The target was a DUF488 domain-containing protein.

Target sequence: MKKIYTLGTSRRSEEDFIEILLFYDIKAVIDVRRFPKSKLQTFNKEYLQKLLKSEGIKYIFLGLELGGFRKGGYEAYADTDDFRNGIDKLEKSAIDNSVIICAERFPWKCHRRWIARELHKRGWIVEHIIDKGKVWIPN

Starting minibinder sequence: QRPLTKFERFMNFADTHYQEFKAAGNLRAFGKLEKDFNVSMGVPDYLLSLLQAIIDDTSLSQAQLDERIDEFQIKALKHLLKEEQQ

Predicted complex (target, then binder):
């Protein structure tokens, strides 16, 4: 049975972010942000890669394949071959334990909602990390 | 089987309703529905008043409603999680 986490980065300090990753024993971070930039330096791609490497955590960027900001909306994009190919790449990249990161704190507001839906169709259990020790699994 | 926690009910509510109202450009109606839901959850009056003030401010655009409702949800969820620990 395949399991993957998701995590929103908004309003999280570097310490909080690392604490969460270590709590869930995360080995790989899969970044699905179309534009992997933030006001907080921690979540800028180049800095984030170095931070994760220092913790022994692999960084994988799939923002080109799975990022938001799609013409016609993300739901329509999720019905395309390009999206399905992006999910194929995600599945091949995921290891025990992996987390998908995006900016929005809550899944219902974020394009990760559609990524999670597709993964669930493919037999994955997707656990949305809301905080350390608190996950939500949609029905 | 097991009863859902208030945390789970809150997350399920938002996941069920948010996108439909957002797509319709009617987050004010979402806010009204969410207020009724959170009354049933026993959310404190000061938080319900915050959401009511957001609903009543007719000057807010859909983007502003989205942001203000997000602020409410963060605070309400924080309350519900503290309640679970007790």
């Amino acid at each position: 049975m395949k399991k993957i986490y998701t995590l929103g980065t908004s309003r999280r300090s570097e310490e909080d972010f690392i604490e969460i990753l270590l709590f869930y024993d995360i080995k790989a971070v899969i970044d699905v942000r179309r534009f992997p930039k933030s006001k907080l330096q921690t979540f800028n791609k180049e800095y984030l890669q170095k931070l994760l490497k220092s913790e022994g955590i692999k960084y994988i960027f799939l923002g080109l394949e799975l990022g938001g900001f799609r013409k016609g909306g993300y739901e329509a994009y999720a019905d395309t071959d390009d999206f399905r190919n992006g999910i194929d790449k995600l599945e091949k990249s995921a290891i025990d334990n992996s987390v998908i990161i995006c900016a929005e704190r809550f899944p219902w507001k974020c394009h990760r909602r559609w990524i999670a839906r597709e993964l669930h169709k493919r037999g994955w259990i997707v656990e949305h990390i809301i905080d350390k020790g608190k996950v939500w699994i949609p029905n | 089987q097991r009863p859902l926690t208030k945390f789970e009910r809150f997350m399920n509510f938002a996941d069920t309703h948010y996108q439909e109202f957002k797509a319709a450009g009617n987050l004010r109606a979402f806010g009204k529905l969410e207020k009724d839901f959170n009354v049933s959850m026993g959310v404190p009056d000061y938080l319900l008043s915050l959401l009511q003030a957001i609903i009543d401010d007719t000057s807010l655009s859909q983007a502003q409603l989205d942001e203000r409702i997000d602020e409410f949800q963060i605070k309400a969820l924080k309350h519900l999680l503290k309640e679970e620990q007790q």

All structures and binding effects described here came from computation, and none was measured.

## Mutant 1: E71I

The E71I mutation placed isoleucine in helix 4 of the binder, where Glu71 had made no steady contact with the target. Once it was made, the predicted interaction was strengthened. Ile71 lay against target Arg11, probably using the hydrocarbon stretch of the arginine as a packing surface. Although the binder's Asp15 lost its salt bridge to target Arg113, this mutant became the working design.

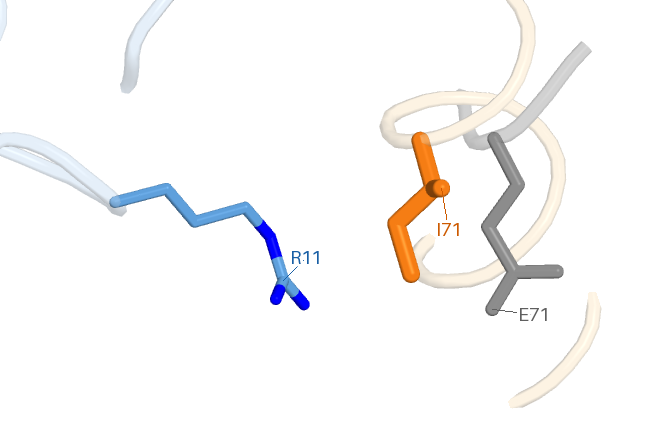
E71I beside target Arg11, with the old side chain in gray, the new one in orange and target residues in blue. The close-ups each come from a single predicted structure, whose polar contacts are dashed; the description keeps to bonds found in a majority of the models.

## Mutant 2: A14I

In helix 1, A14I enlarged an alanine that rested against target Trp108. Predicted binding after this mutation was far weaker, and alanine was retained. Ile14 touched the same tryptophan and gained no other partner, suggesting that there was too little room for a bulky, branched side chain.

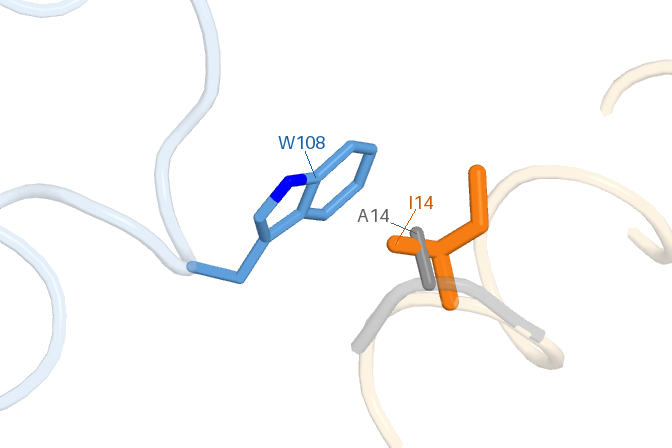
A14I beside target Trp108.

## Mutant 3: F7L/E84L

F7L/E84L replaced the binder's Phe7, which contacted target Ile130, Lys134, Val135 and Trp136, and its Glu84, which paired with target Lys134. Taken together, the mutations were predicted to disfavor binding strongly, and both were dropped. The binder could no longer be placed reliably on the target. Losing the aromatic ring, the salt bridge or both might have been responsible.

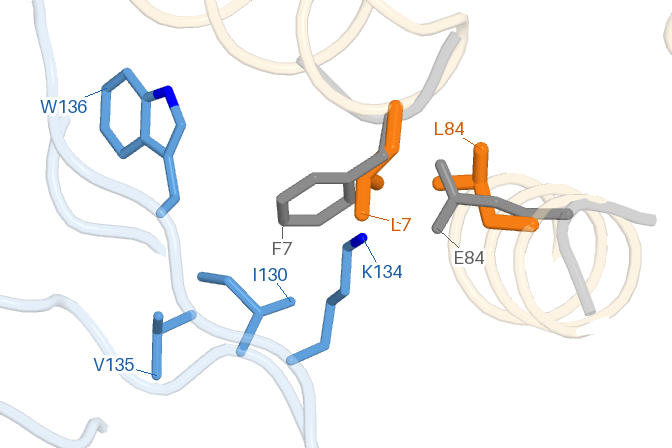
F7L/E84L laid onto the earlier pose, with target Ile130, Lys134, Val135 and Trp136.

## Mutant 4: M11D

Met11 of helix 1, nestled among target Trp108, Ile130 and Trp136, was changed to aspartate. Grafting M11D onto the working design greatly loosened its predicted grip, so methionine stayed. No dependable binding arrangement emerged. A short, charged side chain would probably leave this hydrophobic site underfilled and be costly to remove from water.

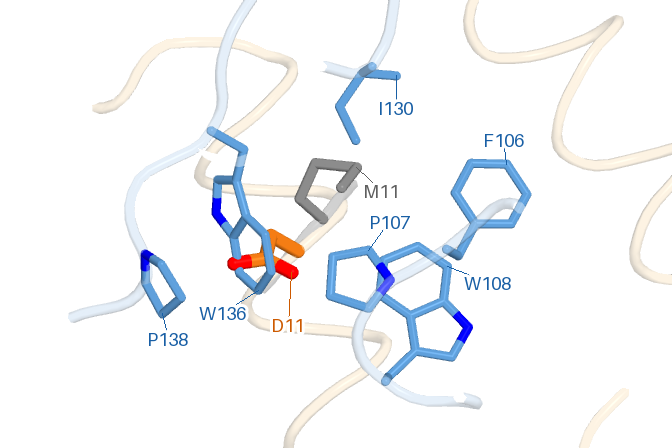
M11D laid onto the earlier pose, among target residues including Trp108, Ile130 and Trp136.

## Mutant 5: D15E/L77F

D15E/L77F enlarged two binder residues: Asp15, which touched target Trp136, and Leu77, which touched target Phe106. Afterward, the binder showed a loss in predicted affinity, and the pair was set aside. Glu15 additionally reached target Trp108, while Phe77 added target Ile130 and Asp131. Among other shifts, the binder's Lys78 approached the similarly charged target Arg105. Crowding or repulsion may have outweighed the added contacts, but neither mutation could be blamed alone.

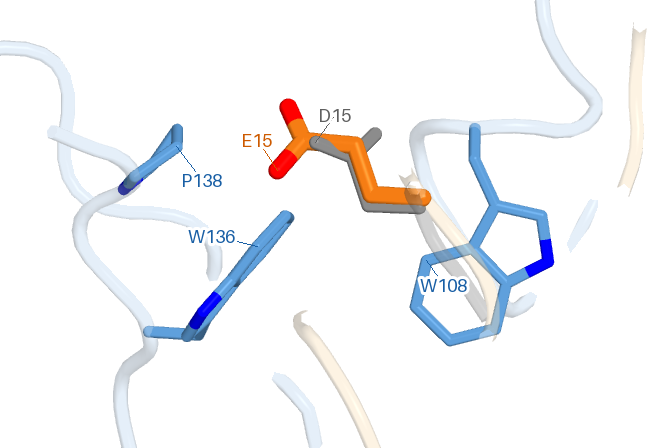
D15E with target Trp108, Trp136 and Pro138.

## Mutant 6: D66A

D66A removed a helix 4 carboxylate that formed a salt bridge with target Lys109. With this mutation made, the modelled interaction was undermined, and Asp66 was kept. Ala66 only grazed the lysine. The binder's Gln73 gained a hydrogen bond to that lysine, which apparently did not make up for the lost charge pair.

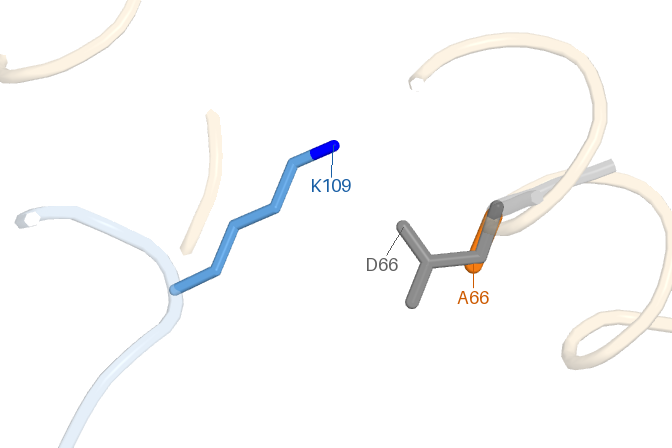
D66A beside target Lys109.

## Mutant 7: L81I

Leu81, late in helix 4, leaned on target Lys134 and was exchanged for its isomer, isoleucine. Taken on its own, L81I appeared to favor binding in the predictions, and it joined E71I in the working design. Ile81 kept the same contact, while the binder's Lys78 gained a salt bridge to target Asp131, though it also neared the positive target Arg105. The benefit may therefore have come indirectly, through a small adjustment of the helix.

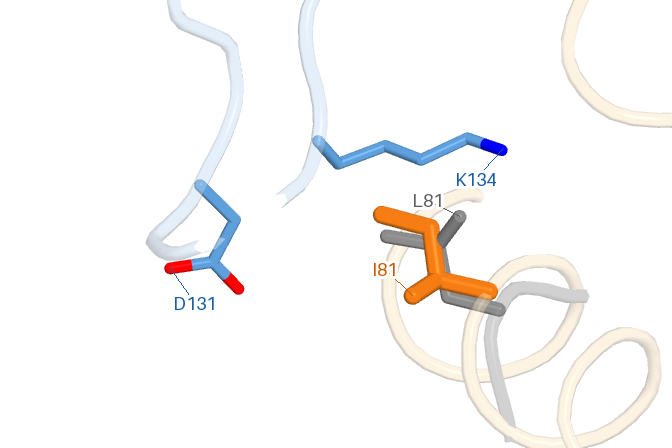
L81I with target Asp131 and Lys134.

## Mutant 8: M11D

M11D was next made in the design carrying Ile81, where Met11 still contacted target Trp108, Ile130 and Trp136. Computed binding afterward was far weaker, and the mutation was discarded. Once more the binder had no reliable placement, supporting the inference that this site needed a nonpolar occupant.

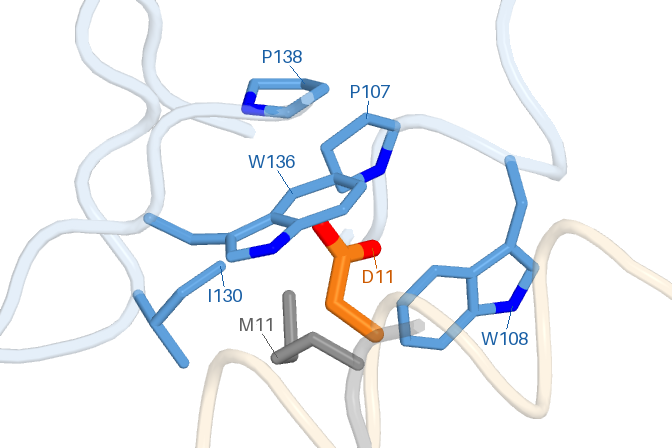
M11D overlaid on the earlier pose, with target Pro107, Trp108, Ile130, Trp136 and Pro138.

## Mutant 9: Q19N

Q19N shortened a helix 1 glutamine that hydrogen-bonded to the backbone of target Trp108 and touched target Arg113. Adding it to the working design left the predicted grip essentially unchanged, and Gln19 stayed. Asn19 preserved the hydrogen bond but lost the arginine contact, which thus seemed to contribute little.

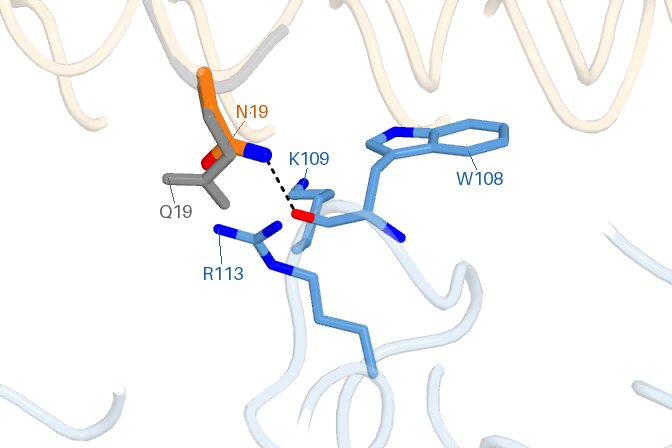
Q19N with target Trp108, Lys109 and Arg113.

## Mutant 10: I54V/T58K

I54V/T58K altered the binder's Ile54, in helix 3, and Thr58, in a loop, neither of which consistently touched the target. The resulting binder showed approximate parity with the working design in predicted affinity and was not adopted. Neither new residue engaged the target, which probably explained the indifference.

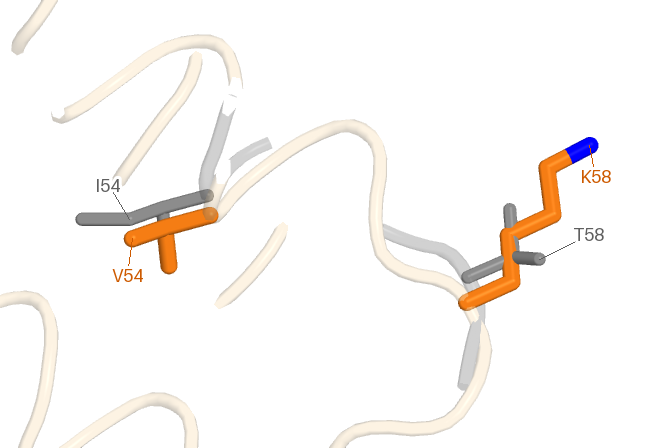
I54V/T58K, with no target residue near enough to be drawn.

## Mutant 11: F7Y

F7Y added a hydroxyl to the helix 1 ring that lay across target strand residues Ile130, Lys134, Val135 and Trp136. Once it was made, the predicted interaction was weakened, so Phe7 remained. Tyr7 kept those contacts and even hydrogen-bonded to the backbone of target Val135. The contacts alone did not explain the loss, although stripping water from a hydroxyl can cost more than a new bond repays.

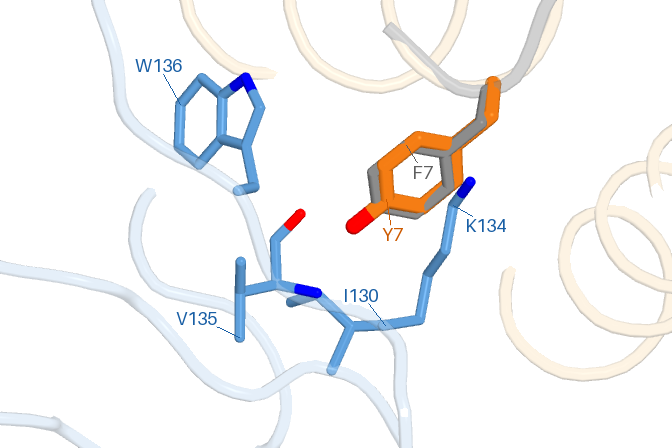
F7Y with target Ile130, Lys134, Val135 and Trp136.

## Mutant 12: D70L

Asp70 of helix 4, which formed salt bridges with target Arg11 and Lys109 and touched target Phe106, became leucine. Predicted binding after D70L was about the same, and aspartate was retained. Leu70 gave up the salt bridges but packed against target Arg105 and Phe106. Nonpolar contact plausibly compensated for the lost electrostatic attraction.

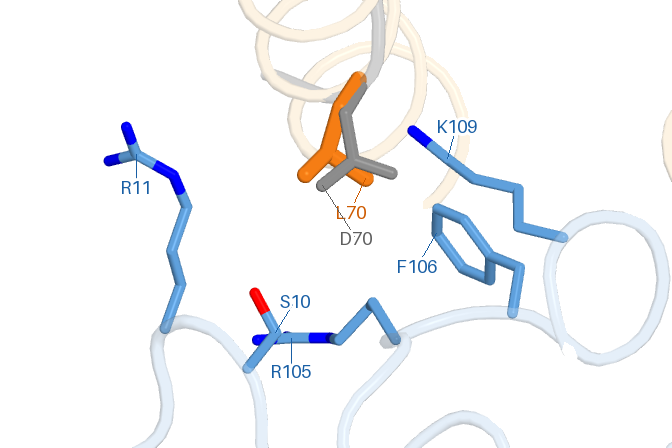
D70L with target Ser10, Arg11, Arg105, Phe106 and Lys109.

## Mutant 13: I74L

I74L moved the branch point of a helix 4 side chain that contacted target Arg11, Arg105 and Phe106. By itself, it appeared to disfavor computed binding and was not kept. Leu74 retained the latter two contacts, but both it and the binder's Ile71 lost touch with target Arg11. Isoleucine's shape may have held this small cluster together.

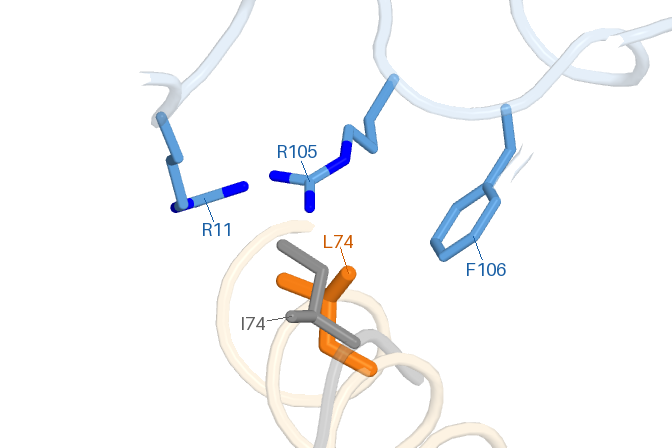
I74L with target Arg11, Arg105 and Phe106.

## Mutant 14: N12F/E84D

N12F/E84D changed the binder's Asn12, hydrogen-bonded to target Trp136, and its Glu84, paired with target Lys134. Grafting both onto the working design loosened its modelled grip, and neither was carried forward. Phe12 traded the hydrogen bond for packing against the tryptophan, while the shorter Asp84 made no steady contact. The binder's Lys78 also lost its salt bridge to target Asp131. Any of these polar losses could have contributed.

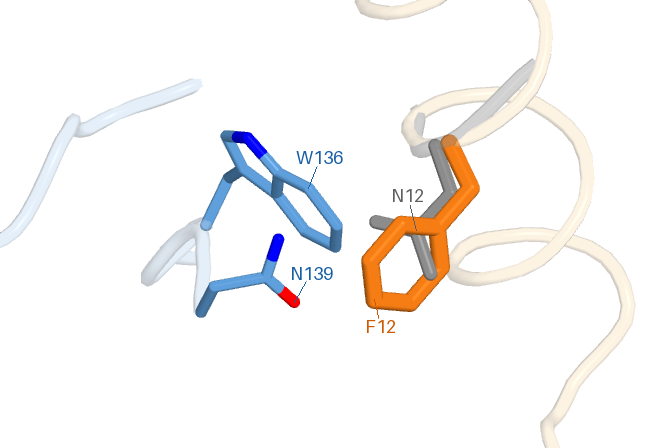
N12F with target Trp136 and Asn139.

## Mutant 15: Q62E

Q62E introduced a negative charge early in helix 4, where glutamine had no lasting target contact. After the mutation, predicted affinity roughly matched that of the working design, which stayed as it was. Glu62 likewise found no partner, presumably because it lay outside the interface.

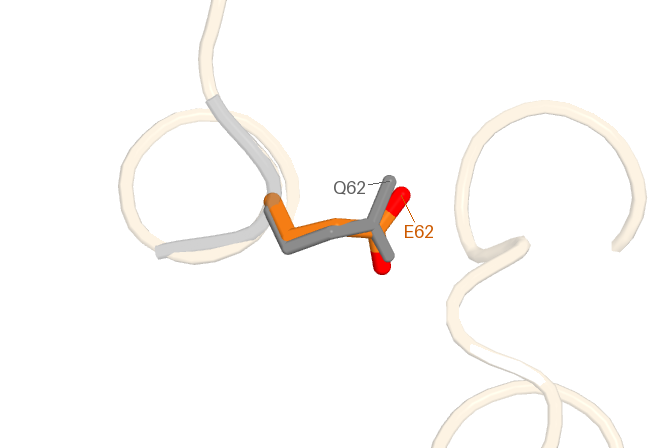
Q62E, with no target residue close enough to appear.

## Mutant 16: D66E

D66E kept the charge of the binder's Asp66, the partner of target Lys109, but lengthened it by one methylene group. Once it was made, the computed interaction was undermined, and the mutation was dropped. Glu66 lost the salt bridge and sat near the negative target Glu104. Together with D66A, this suggested that both the charge and its placement mattered.

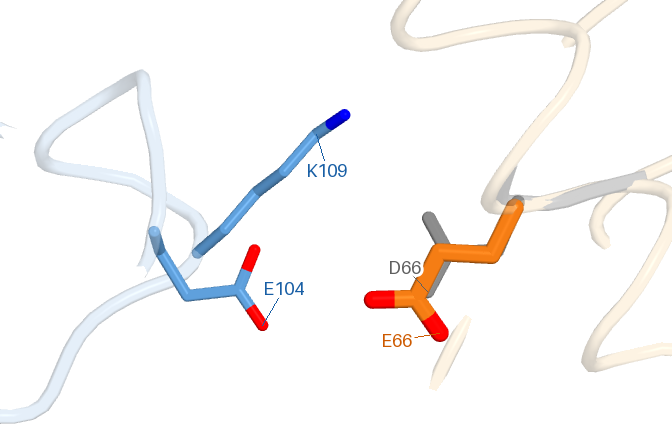
D66E with target Glu104 and Lys109.

## Mutant 17: A76L/L77T

A76L/L77T changed neighbors in helix 4: Ala76 had no steady target contact, and Leu77 rested on target Phe106. Predicted binding afterward was stronger, and both entered the working design. Leu76 did not engage the target, and Thr77 still touched the phenylalanine.

Elsewhere, the binder's Met11 gained contact with target Phe106, and its Asp15 with target Trp108. Its Phe7 left target Val135, and its Asp70 left target Phe106 and neared the like-charged target Glu104. A smaller residue at position 77 may have let the helices settle differently, but the two mutations' effects were not separated.

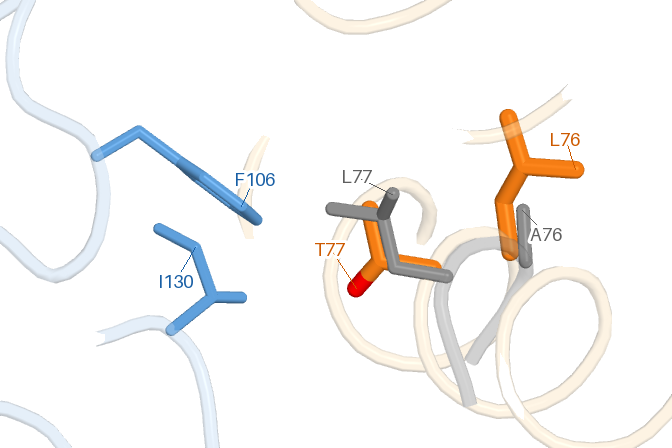
A76L/L77T with target Phe106 and Ile130.

## Mutant 18: D15N

D15N neutralized Asp15 of helix 1, which now lay against target Trp108 and Trp136. Taken alone, it appeared roughly neutral for predicted binding and was not adopted. Asn15 touched both tryptophans, suggesting that size mattered more than charge here.

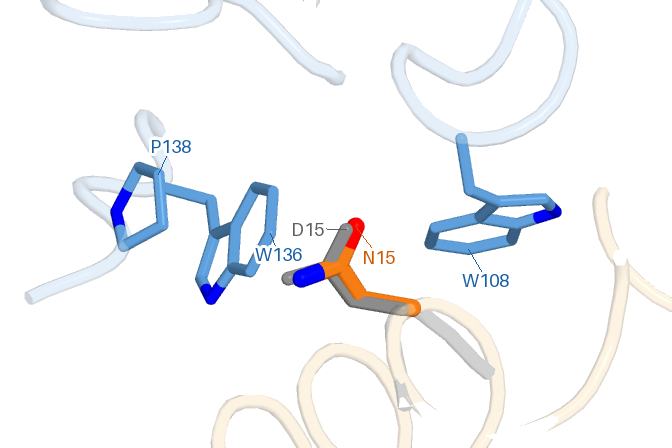
D15N with target Trp108, Trp136 and Pro138.

## Mutant 19: Q73M

Q73M substituted methionine for a helix 4 glutamine that contacted target Phe106. Grafting it onto the working design left the expected grip about the same, so Gln73 remained. Met73 also reached target Trp108, and the binder's Asp70 regained contact with target Phe106. The contacts did not explain why this extra packing brought no gain.

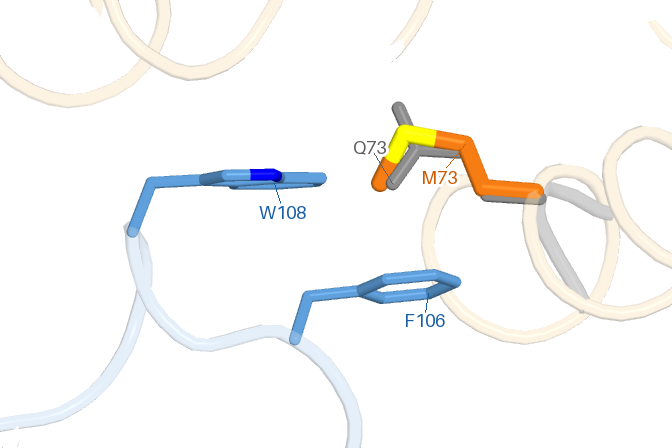
Q73M with target Phe106 and Trp108.

## The final design

The best design overall was mutant 17, which carried E71I/A76L/L77T/L81I and ranked far above the starting design in the predictions.

Final sequence: QRPLTKFERFMNFADTHYQEFKAAGNLRAFGKLEKDFNVSMGVPDYLLSLLQAIIDDTSLSQAQLDERIDIFQIKLTKHLIKEEQQ

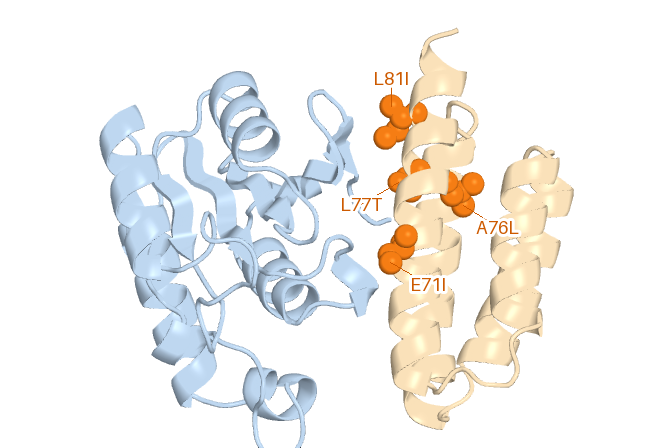
The whole final complex, with the target in pale blue, the binder in pale orange and side chains that differ from the start as orange spheres.

## What the predictions favored

On binder helix 1, the predictions favored closely fitted nonpolar side chains against target Trp108, Ile130 and Trp136: phenylalanine at position 7, methionine at 11 and a small alanine at 14. Aspartate at 11 and isoleucine at 14 were strongly disfavored, and tyrosine at 7 less severely so. The binder's Phe10 and Tyr18 also touched target Trp108 but were never varied. Its polar positions 15 and 19 both tolerated asparagine.

On binder helix 4, they favored isoleucine at 71 and 74, against target Arg11, and at 81, against target Lys134. Leucine was the poorer choice at both 74 and 81, so shape seemed to count alongside hydrophobicity. The binder's Thr77, facing target Phe106, was favored in combination with Leu76, whereas enlarging positions 15 and 77 together was disfavored.

Among polar contacts, the clearest preference was for aspartate at binder position 66, paired with target Lys109; neither alanine nor glutamate could stand in for it. Keeping the binder's Asn12 and Glu84 seemed prudent, although each was changed only in double mutants. Substitutions at binder positions 54, 58, 62, 70 and 73 made little difference. Above all, the predictions favored a binder that filled the target's aromatic patch without crowding it or burying a charge at its center.